Client: Which surface of the target does the binder cover?

Consultant: A largely hydrophobic patch of helices, plus strands and loops near the N-terminus. The target is a putative zinc ribbon domain-containing protein from Archaea. All structures and outcomes here are model predictions, not laboratory measurements.

Client: These are the starting sequences, numbered straight along each chain, without an antibody numbering scheme.

Target: MVDCESCGMPMEKLGDFGGGKMENRFCVHCCDGEGNLKSREEVRSGMARFMMSPEGETMLGRKIESIEEAEKLAEAHMSNMPAWKD

Nanobody binder: QVQLVESGGGLVQAGGSLRLSCTASGRKTNGFLMAWFRQAPGKEREFLATVILADDSTYYMDSVKGRFTISRDKGKNTVYLQMDSLKPEDTAVYYCTASGSPFELPWYWGQGTQVTVSS

The predicted pose of the binder on its target:
């Protein structure tokens, strides 16, 4: 099991890996359908949408009311990831 | 394979304090959040507090604000819950949990630690 270098998601099963390729450093959520890493902006937006969803609200213990707040949290998280450092 | 181990529970008089610890083993260096929940007998598990690992921002359930403080030690992959002004209503099993990513929040859960507050 390895962690996605873009978002930190643990990858275990073939379906976790971008493009279904076990050698991929990135997970399905961070990749397009061909297994290529999305742009920084696309990944950040995806994280923000998840955090604002009912699932994210349950996990965070609160509702995030603005996309700007969610994107700020997403960016803070991404800045620590190997793919997005510096 | 992330394992979470809670400790620090026990019996305490009302008005007292306890400090719970949760240590994560395995691959958690770049996690997303850690949180505390509790479950009293006959009740559903309820959220208490969370810390976002990237910036240490925190959020608390209203009923524990001012009494409970979540914090962490970056060097030890450890999160703490300082519980002050404890009440008999705080009696529960306290669980630590963690998430690795905002995209898929698979919750890793500890076995829990019992906190009992006597009147």
């Amino acid at each position: 099991m390895v962690d996605c270098e873009s978002c930190g998601m643990p990858m275990e099963k073939l379906g976790d890996f971008g493009g279904g390729k076990m050698e991929n450093r990135f997970c399905v959520h961070c990749c397009d359908g061909e297994g290529n890493l999305k742009s920084r902006e696309e990944v950040r937006s995806g994280m923000a949408r998840f955090m604002m969803s009912p699932e994210g609200e349950t996990m965070l213990g609160r509702k995030i009311e603005s996309i700007e707040e969610a994107e700020k949290l997403a960016e803070a998280h991404m800045s620590n990831m190997p793919a997005w450092k510096d | 394979q992330v394992q979470l181990v809670e400790s620090g529970g026990g019996l305490v008089q009302a008005g007292g304090s306890l400090r719970l610890s949760c240590t994560a083993s395995g691959r958690k260096t770049n996690g997303f959040l850690m949180a505390w929940f509790r479950q009293a007998p006959g009740k559903e598990r309820e959220f208490l507090a969370t810390v976002i690992l990237a910036d240490d921002s925190t959020y608390y359930m209203d009923s524990v604000k001012g009494r409970f403080t979540i914090s962490r030690d970056k060097g030890k992959n450890t999160v703490y819950l300082q519980m002050d002004s404890l009440k008999p209503e705080d009696t529960a099993v306290y669980y630590c949990t963690a998430s690795g990513s905002p995209f898929e929040l698979p919750w890793y859960w500890g076995q829990g630690t019992q906190v009992t507050v006597s009147s």

Where do they meet?

Consultant: In the binder's CDR1, R27 forms a salt bridge with target D3, and F32 rests against target M51, L60 and H77. CDR2 and framework F47 cover target L60 to R62, L73 and A76. CDR3 spreads from target C7 across M47 to M59. Every change is in the binder, and each variant is compared with the reference, the best design so far.

Client: What does R27Q+S101Y+F103I do to the starting design?

Consultant: Predicted affinity falls sharply, and no reliable binding mode emerges. Originally, R27 pairs with target D3, S101 sits against target C7 and M9, and F103 lies among target C7, H29, C30, G46 and M47. Lost charge, added bulk or altered shape could each be responsible.

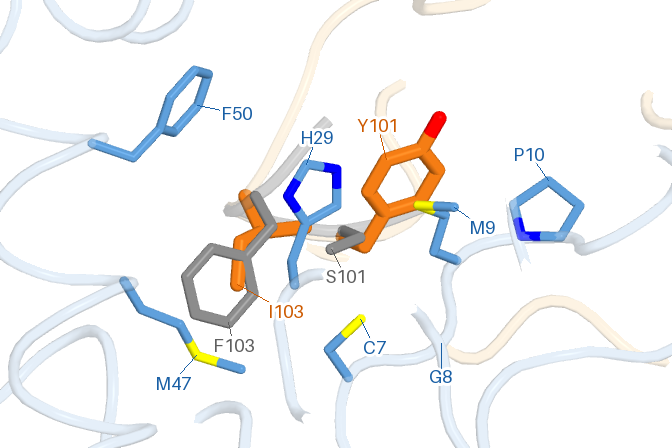
F103I and S101Y near target C7, M9, H29 and M47, with old side chains gray, new ones orange and target residues blue. The close-ups each come from a single predicted structure, whose polar contacts are dashed; the description keeps to bonds found in a majority of the models.

Client: And F103L+E104I+P106Y, all in CDR3?

Consultant: It is favored by the calculation and becomes the reference. L103 keeps the phenylalanine's partners except target C30. I104 settles against target M9, which glutamate only grazed, and Y106 reaches target P10, where proline had no lasting contact. Binder L105 and Y108 gain target T58 and P10 respectively, though binder I52 loosens from target L73. Wider nonpolar coverage plausibly helps, but the changes share the credit.

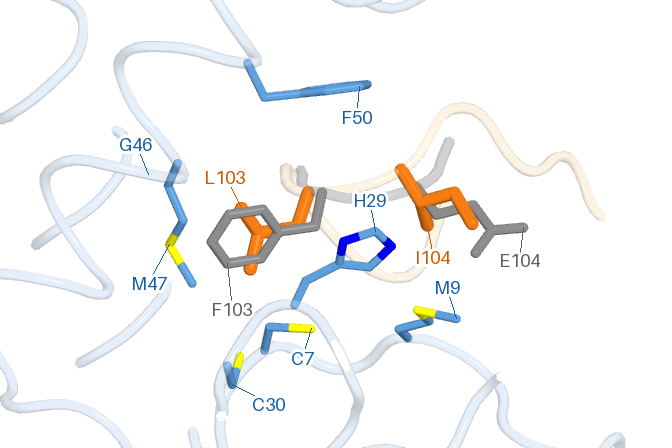
F103L and E104I beside target C7, M9, H29 and M47.

Client: What about R27P+N30S+Y59H?

Consultant: It comes out about level in the prediction, so the reference stays. P27 gives up the salt bridge to target D3, while binder T29 gains a hydrogen bond there. S30, like the asparagine, only skims the target. H59 keeps the tyrosine's contacts with target G61 and R62 and adds a hydrogen bond to the G61 backbone. Gains may offset the loss.

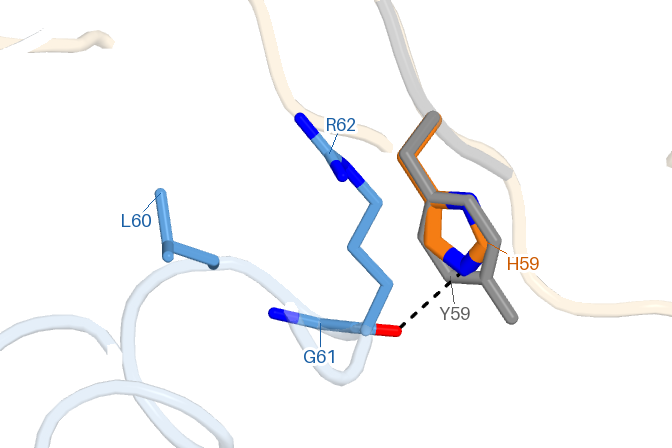
Y59H alongside target L60, G61 and R62.

Client: How does R27Y+S99G+I104M fare?

Consultant: It is strongly disfavored by the calculation. Y27 cannot form the salt bridge, although binder K28 and T29 gain hydrogen bonds to target D3. M104 still meets target M9, but G99 loses serine's contact with target M59, and binder L105 leaves target T58. Glycine may loosen CDR3, though its effect is not isolated.

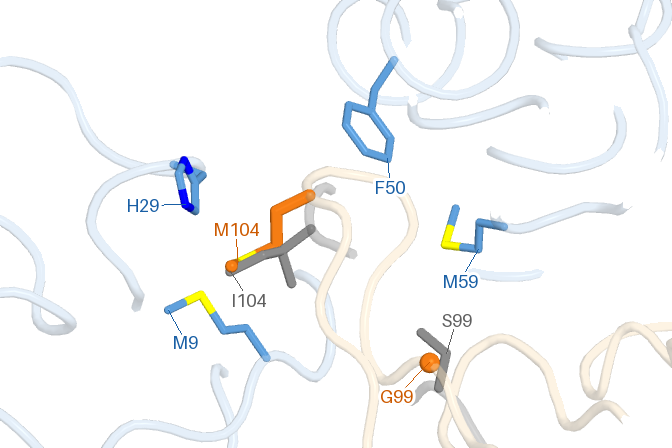
I104M and S99G with target M9, H29, F50 and M59.

Client: And I52W+S99N+I104Y?

Consultant: It comes out far behind in the prediction. In CDR2, W52 presses against target L60 and L73, which isoleucine only brushes. N99 and Y104 retain target M59 and M9 respectively. However, binder L33 loses target M59, and binder L105 loses target E55 and T58. The larger rings may gain local contact by displacing other parts of the interface.

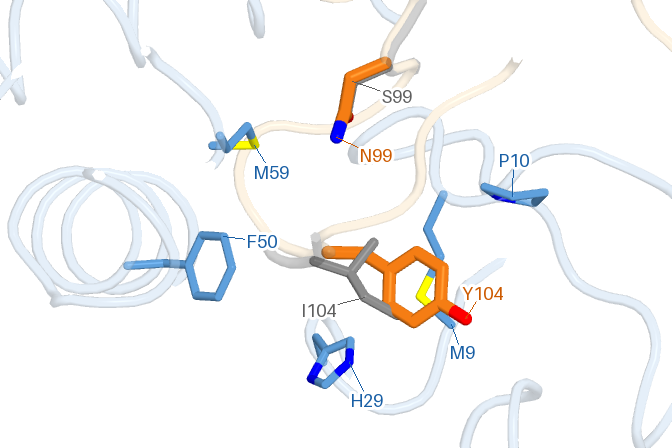
I104Y and S99N near target M9, P10, F50 and M59.

Client: What happens in CDR1 with N30W+G31N+F32S?

Consultant: Predicted affinity drops steeply, and the binder cannot be placed with confidence. In the reference, N30 and G31 only skim target H77 and its surroundings, whereas F32 nestles among target M51, M59, L60 and H77. Replacing that ring with a small polar group is a likely cost, though the neighboring changes may contribute.

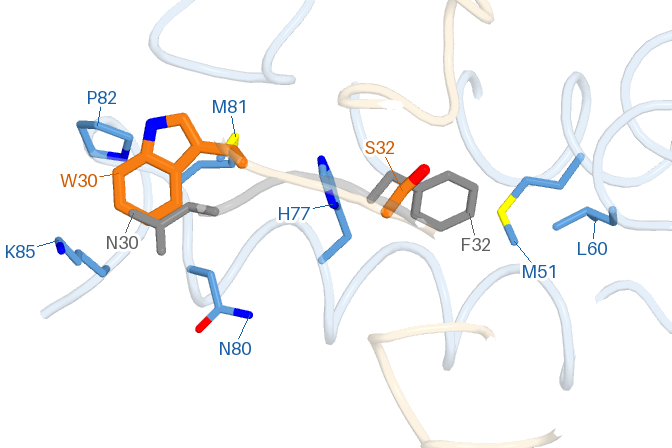
F32S and N30W near target M51, L60, H77 and M81.

Client: How about N30K+S101F+L105G?

Consultant: The calculation disfavors it heavily. K30 makes firmer contact with target M81, but G105 surrenders leucine's contacts with target E55, T58 and M59. F101 leaves serine's place by target C7, G8 and M9 for target M47, M51 and H77. Binder P102 occupies that site in the reference, suggesting a rearranged loop.

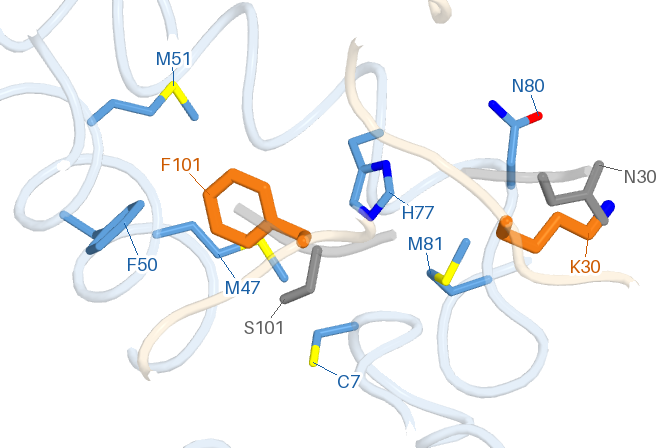
S101F and N30K with target C7, M47, M51, H77 and M81.

Client: And F32I+L103I?

Consultant: It lands far behind in the prediction, with no trustworthy complex. Both changes preserve hydrophobicity, so shape probably matters. Isoleucine branches close to the backbone and may reproduce neither the fit of F32 by target M51 and H77 nor that of L103 by target H29 and M47.

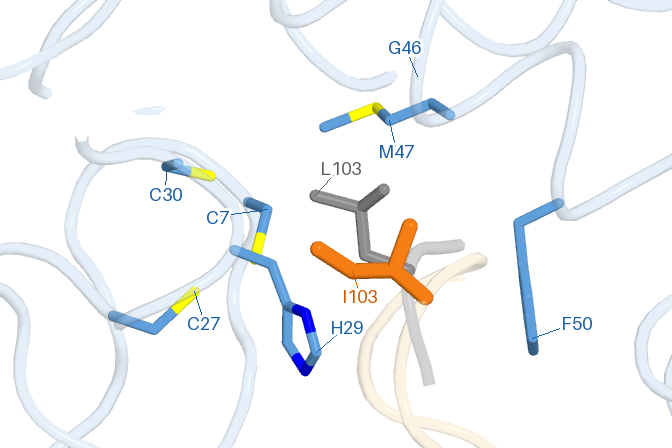
L103I among target C7, H29, G46 and M47.

Client: What does F32Y+I104L give?

Consultant: A large fall in predicted affinity. L104 keeps target M9 and adds target H29, but Y32 retains only target M51, losing M59, L60 and H77. Binder N-terminal and CDR2 contacts shift too, and binder S99 leaves target M59. The added hydroxyl may fit poorly in this mostly nonpolar site, although the leucine could also matter.

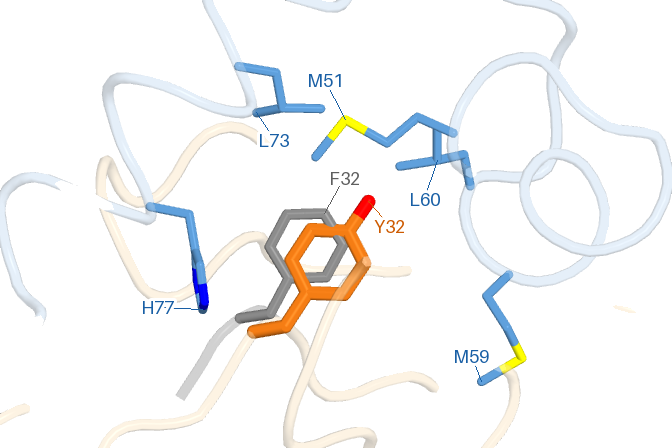
F32Y beside target M51, M59, L60 and H77.

Client: And F32L+L103P?

Consultant: It is strongly disfavored by the calculation, and the binding arrangement is uncertain. Leucine lacks the flat ring that F32 sets against target M51 and H77. Proline restricts the CDR3 backbone and has less reach than L103 toward target H29 and M47. Either could explain the result.

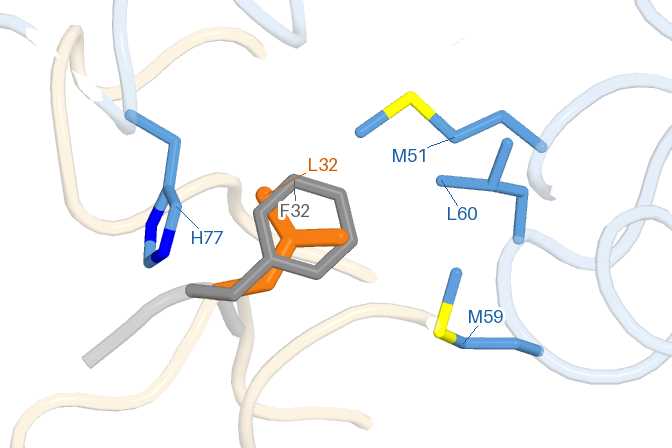
F32L with target M51, M59, L60 and H77.

Client: What about Y106A+Y108V in CDR3?

Consultant: It comes out behind in the prediction. Both tyrosines lie against target P10, and neither smaller replacement keeps a lasting contact. Binder S101 also loses target G8. Aromatic rings stack well on proline, so uncovering P10 plausibly contributes.

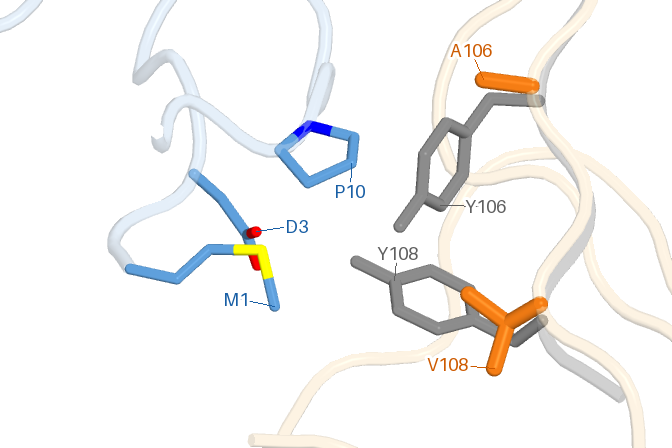
Y108V and Y106A near target M1, D3 and P10.

Client: How does D55V+S99N do?

Consultant: Predicted affinity rises, making this the new reference. In CDR2, V55 brushes target L73 and A76, where aspartate brushed only L73. N99 touches target M59, as serine did. Binder I52 now sits firmly against target L60 and L73, while binder L105 loses target E55. Removing a charge beside nonpolar residues may help, but neither change is tested alone. S99N also appears in the disfavored I52W+S99N+I104Y, so its companions matter.

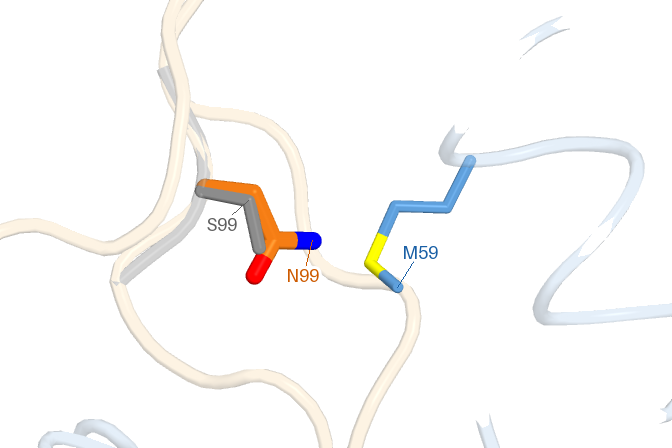
S99N next to target M59.

Client: And G31L+G100S+Y106S?

Consultant: Predicted affinity is essentially unchanged, and the reference stands. L31 only grazes target H77, as glycine does. Binder S106 and Y108 both lack contact with target P10. However, S100 turns glycine's faint contact into a hydrogen bond with the target G8 backbone, which binder R27 also bonds to, and binder T29 bonds to target D3. These polar gains may compensate for uncovering P10.

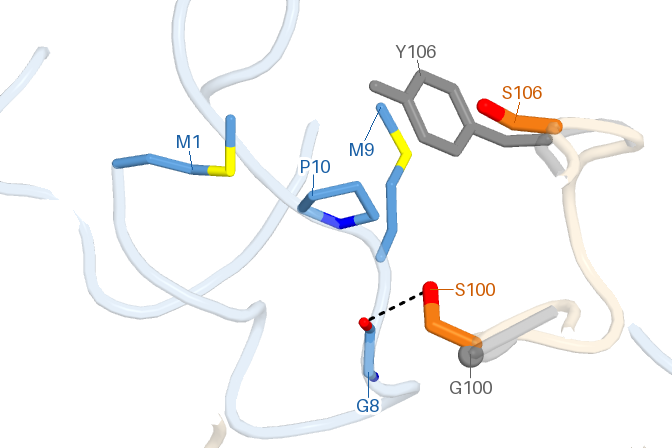
G100S and Y106S near target G8, M9 and P10.

Client: What follows from L33G+L103F?

Consultant: The variant comes out far behind in the prediction. F103 restores the starting residue and its contact with target C30. In CDR1, G33 loses leucine's contact with target M59, while binder L105 trades target T58 for E55 and binder Y108 leaves target P10. Losing the leucine beside binder F32 may weaken the hydrophobic center, but the reversion could also cost something.

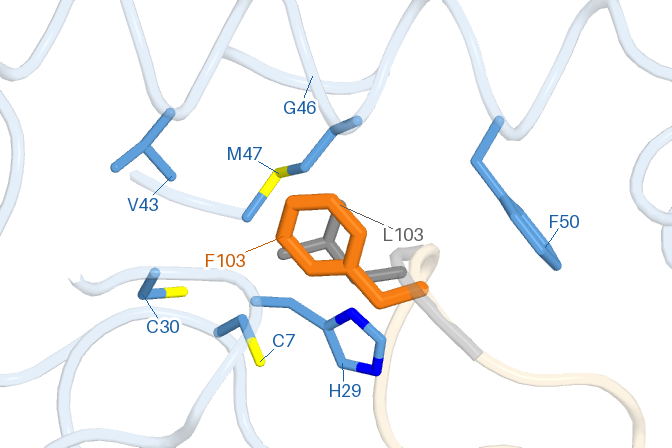
L103F among target C7, H29, C30, G46 and M47.

Client: And V55I+Y106V+W107V?

Consultant: Predicted affinity falls a long way. I55 skims target L73 and A76 just as valine does. V106 scarcely reaches target P10, and V107 loses the tryptophan's contact with target M59. Since Y106 is also replaced in a variant that holds level, I suspect the missing tryptophan, without being able to separate the effects.

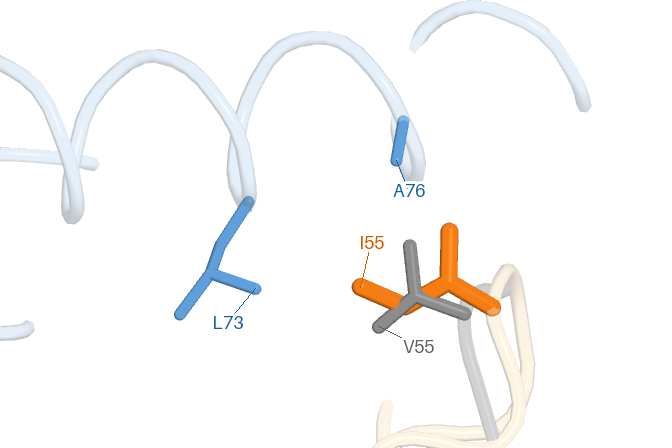
V55I beside target L73 and A76.

Client: What about S101N+P102R?

Consultant: The calculation strongly disfavors it and finds no dependable placement. S101 fits against target C7, G8 and M9, and P102 against target M47, M51 and H77. Arginine would bring a long, charged chain to those methionines and remove proline's rigidity, while asparagine might crowd serine's site.

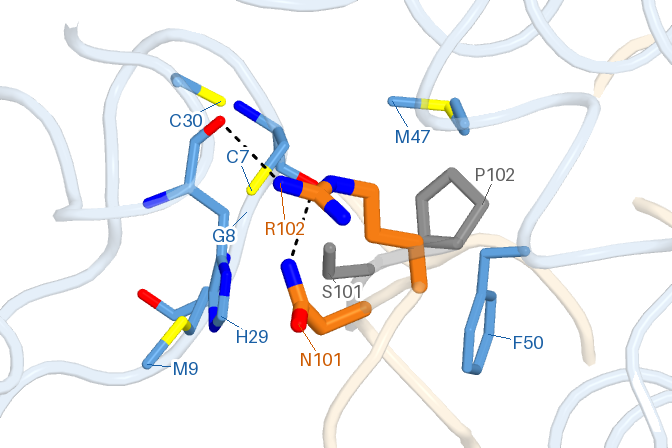
P102R and S101N near target C7, G8, M9 and M47.

Client: And G31H+S101L?

Consultant: It trails far behind in the prediction. H31 touches target H77 only lightly, like glycine. L101 moves from serine's site to target M47, M51, A74 and H77, while binder P102 loses target M51 and H77 and binder I104 loses target M9. As with S101F, a larger hydrophobic residue appears to take over the proline's site and disturb CDR3.

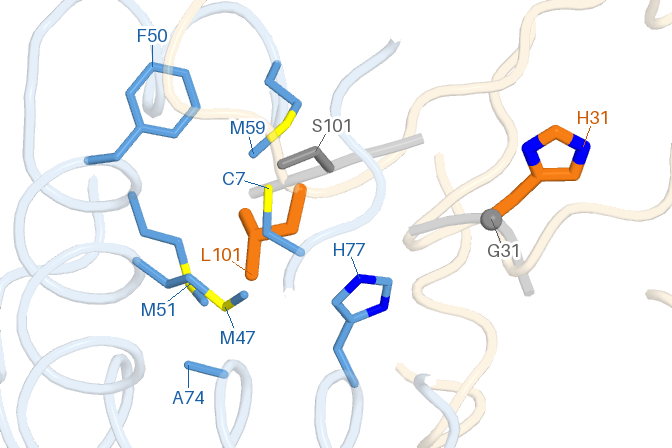
S101L and G31H with target C7, M47, M51, A74 and H77.

Client: Which design is best overall?

Consultant: The one carrying D55V+S99N+F103L+E104I+P106Y. It comes out far ahead of the start in the prediction, with a confidently modelled interface.

Final binder: QVQLVESGGGLVQAGGSLRLSCTASGRKTNGFLMAWFRQAPGKEREFLATVILAVDSTYYMDSVKGRFTISRDKGKNTVYLQMDSLKPEDTAVYYCTANGSPLILYWYWGQGTQVTVSS

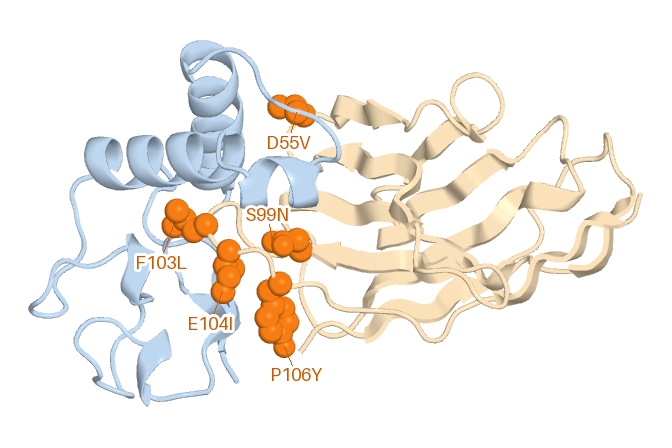
The whole final complex, with the target pale blue, the binder pale orange and side chains that differ from the start as orange spheres.

Client: What does this target want from a binder?

Consultant: The predictions favor well-fitted hydrophobic coverage of its methionines, though grouped changes make each position's role an inference. At the center, they favor binder F32 against target M51, M59, L60 and H77, with binder L33, L105 and W107 around target M59. In CDR3, they favor small S101 by target C7 to M9, rigid P102 by target M47 and M51, L103 by target H29, and nonpolar I104 on target M9.

At the edges, the favored design has tyrosines over target P10 and uncharged V55 near target L73, together with N99 by target M59. The P10 contacts and binder R27's salt bridge to target D3 seem replaceable when new hydrogen bonds form.

The predictions argue against replacing binder F32, even with tyrosine, enlarging S101, putting charge at 102, using isoleucine or proline at 103, or stripping away the binder side chains that surround target M59.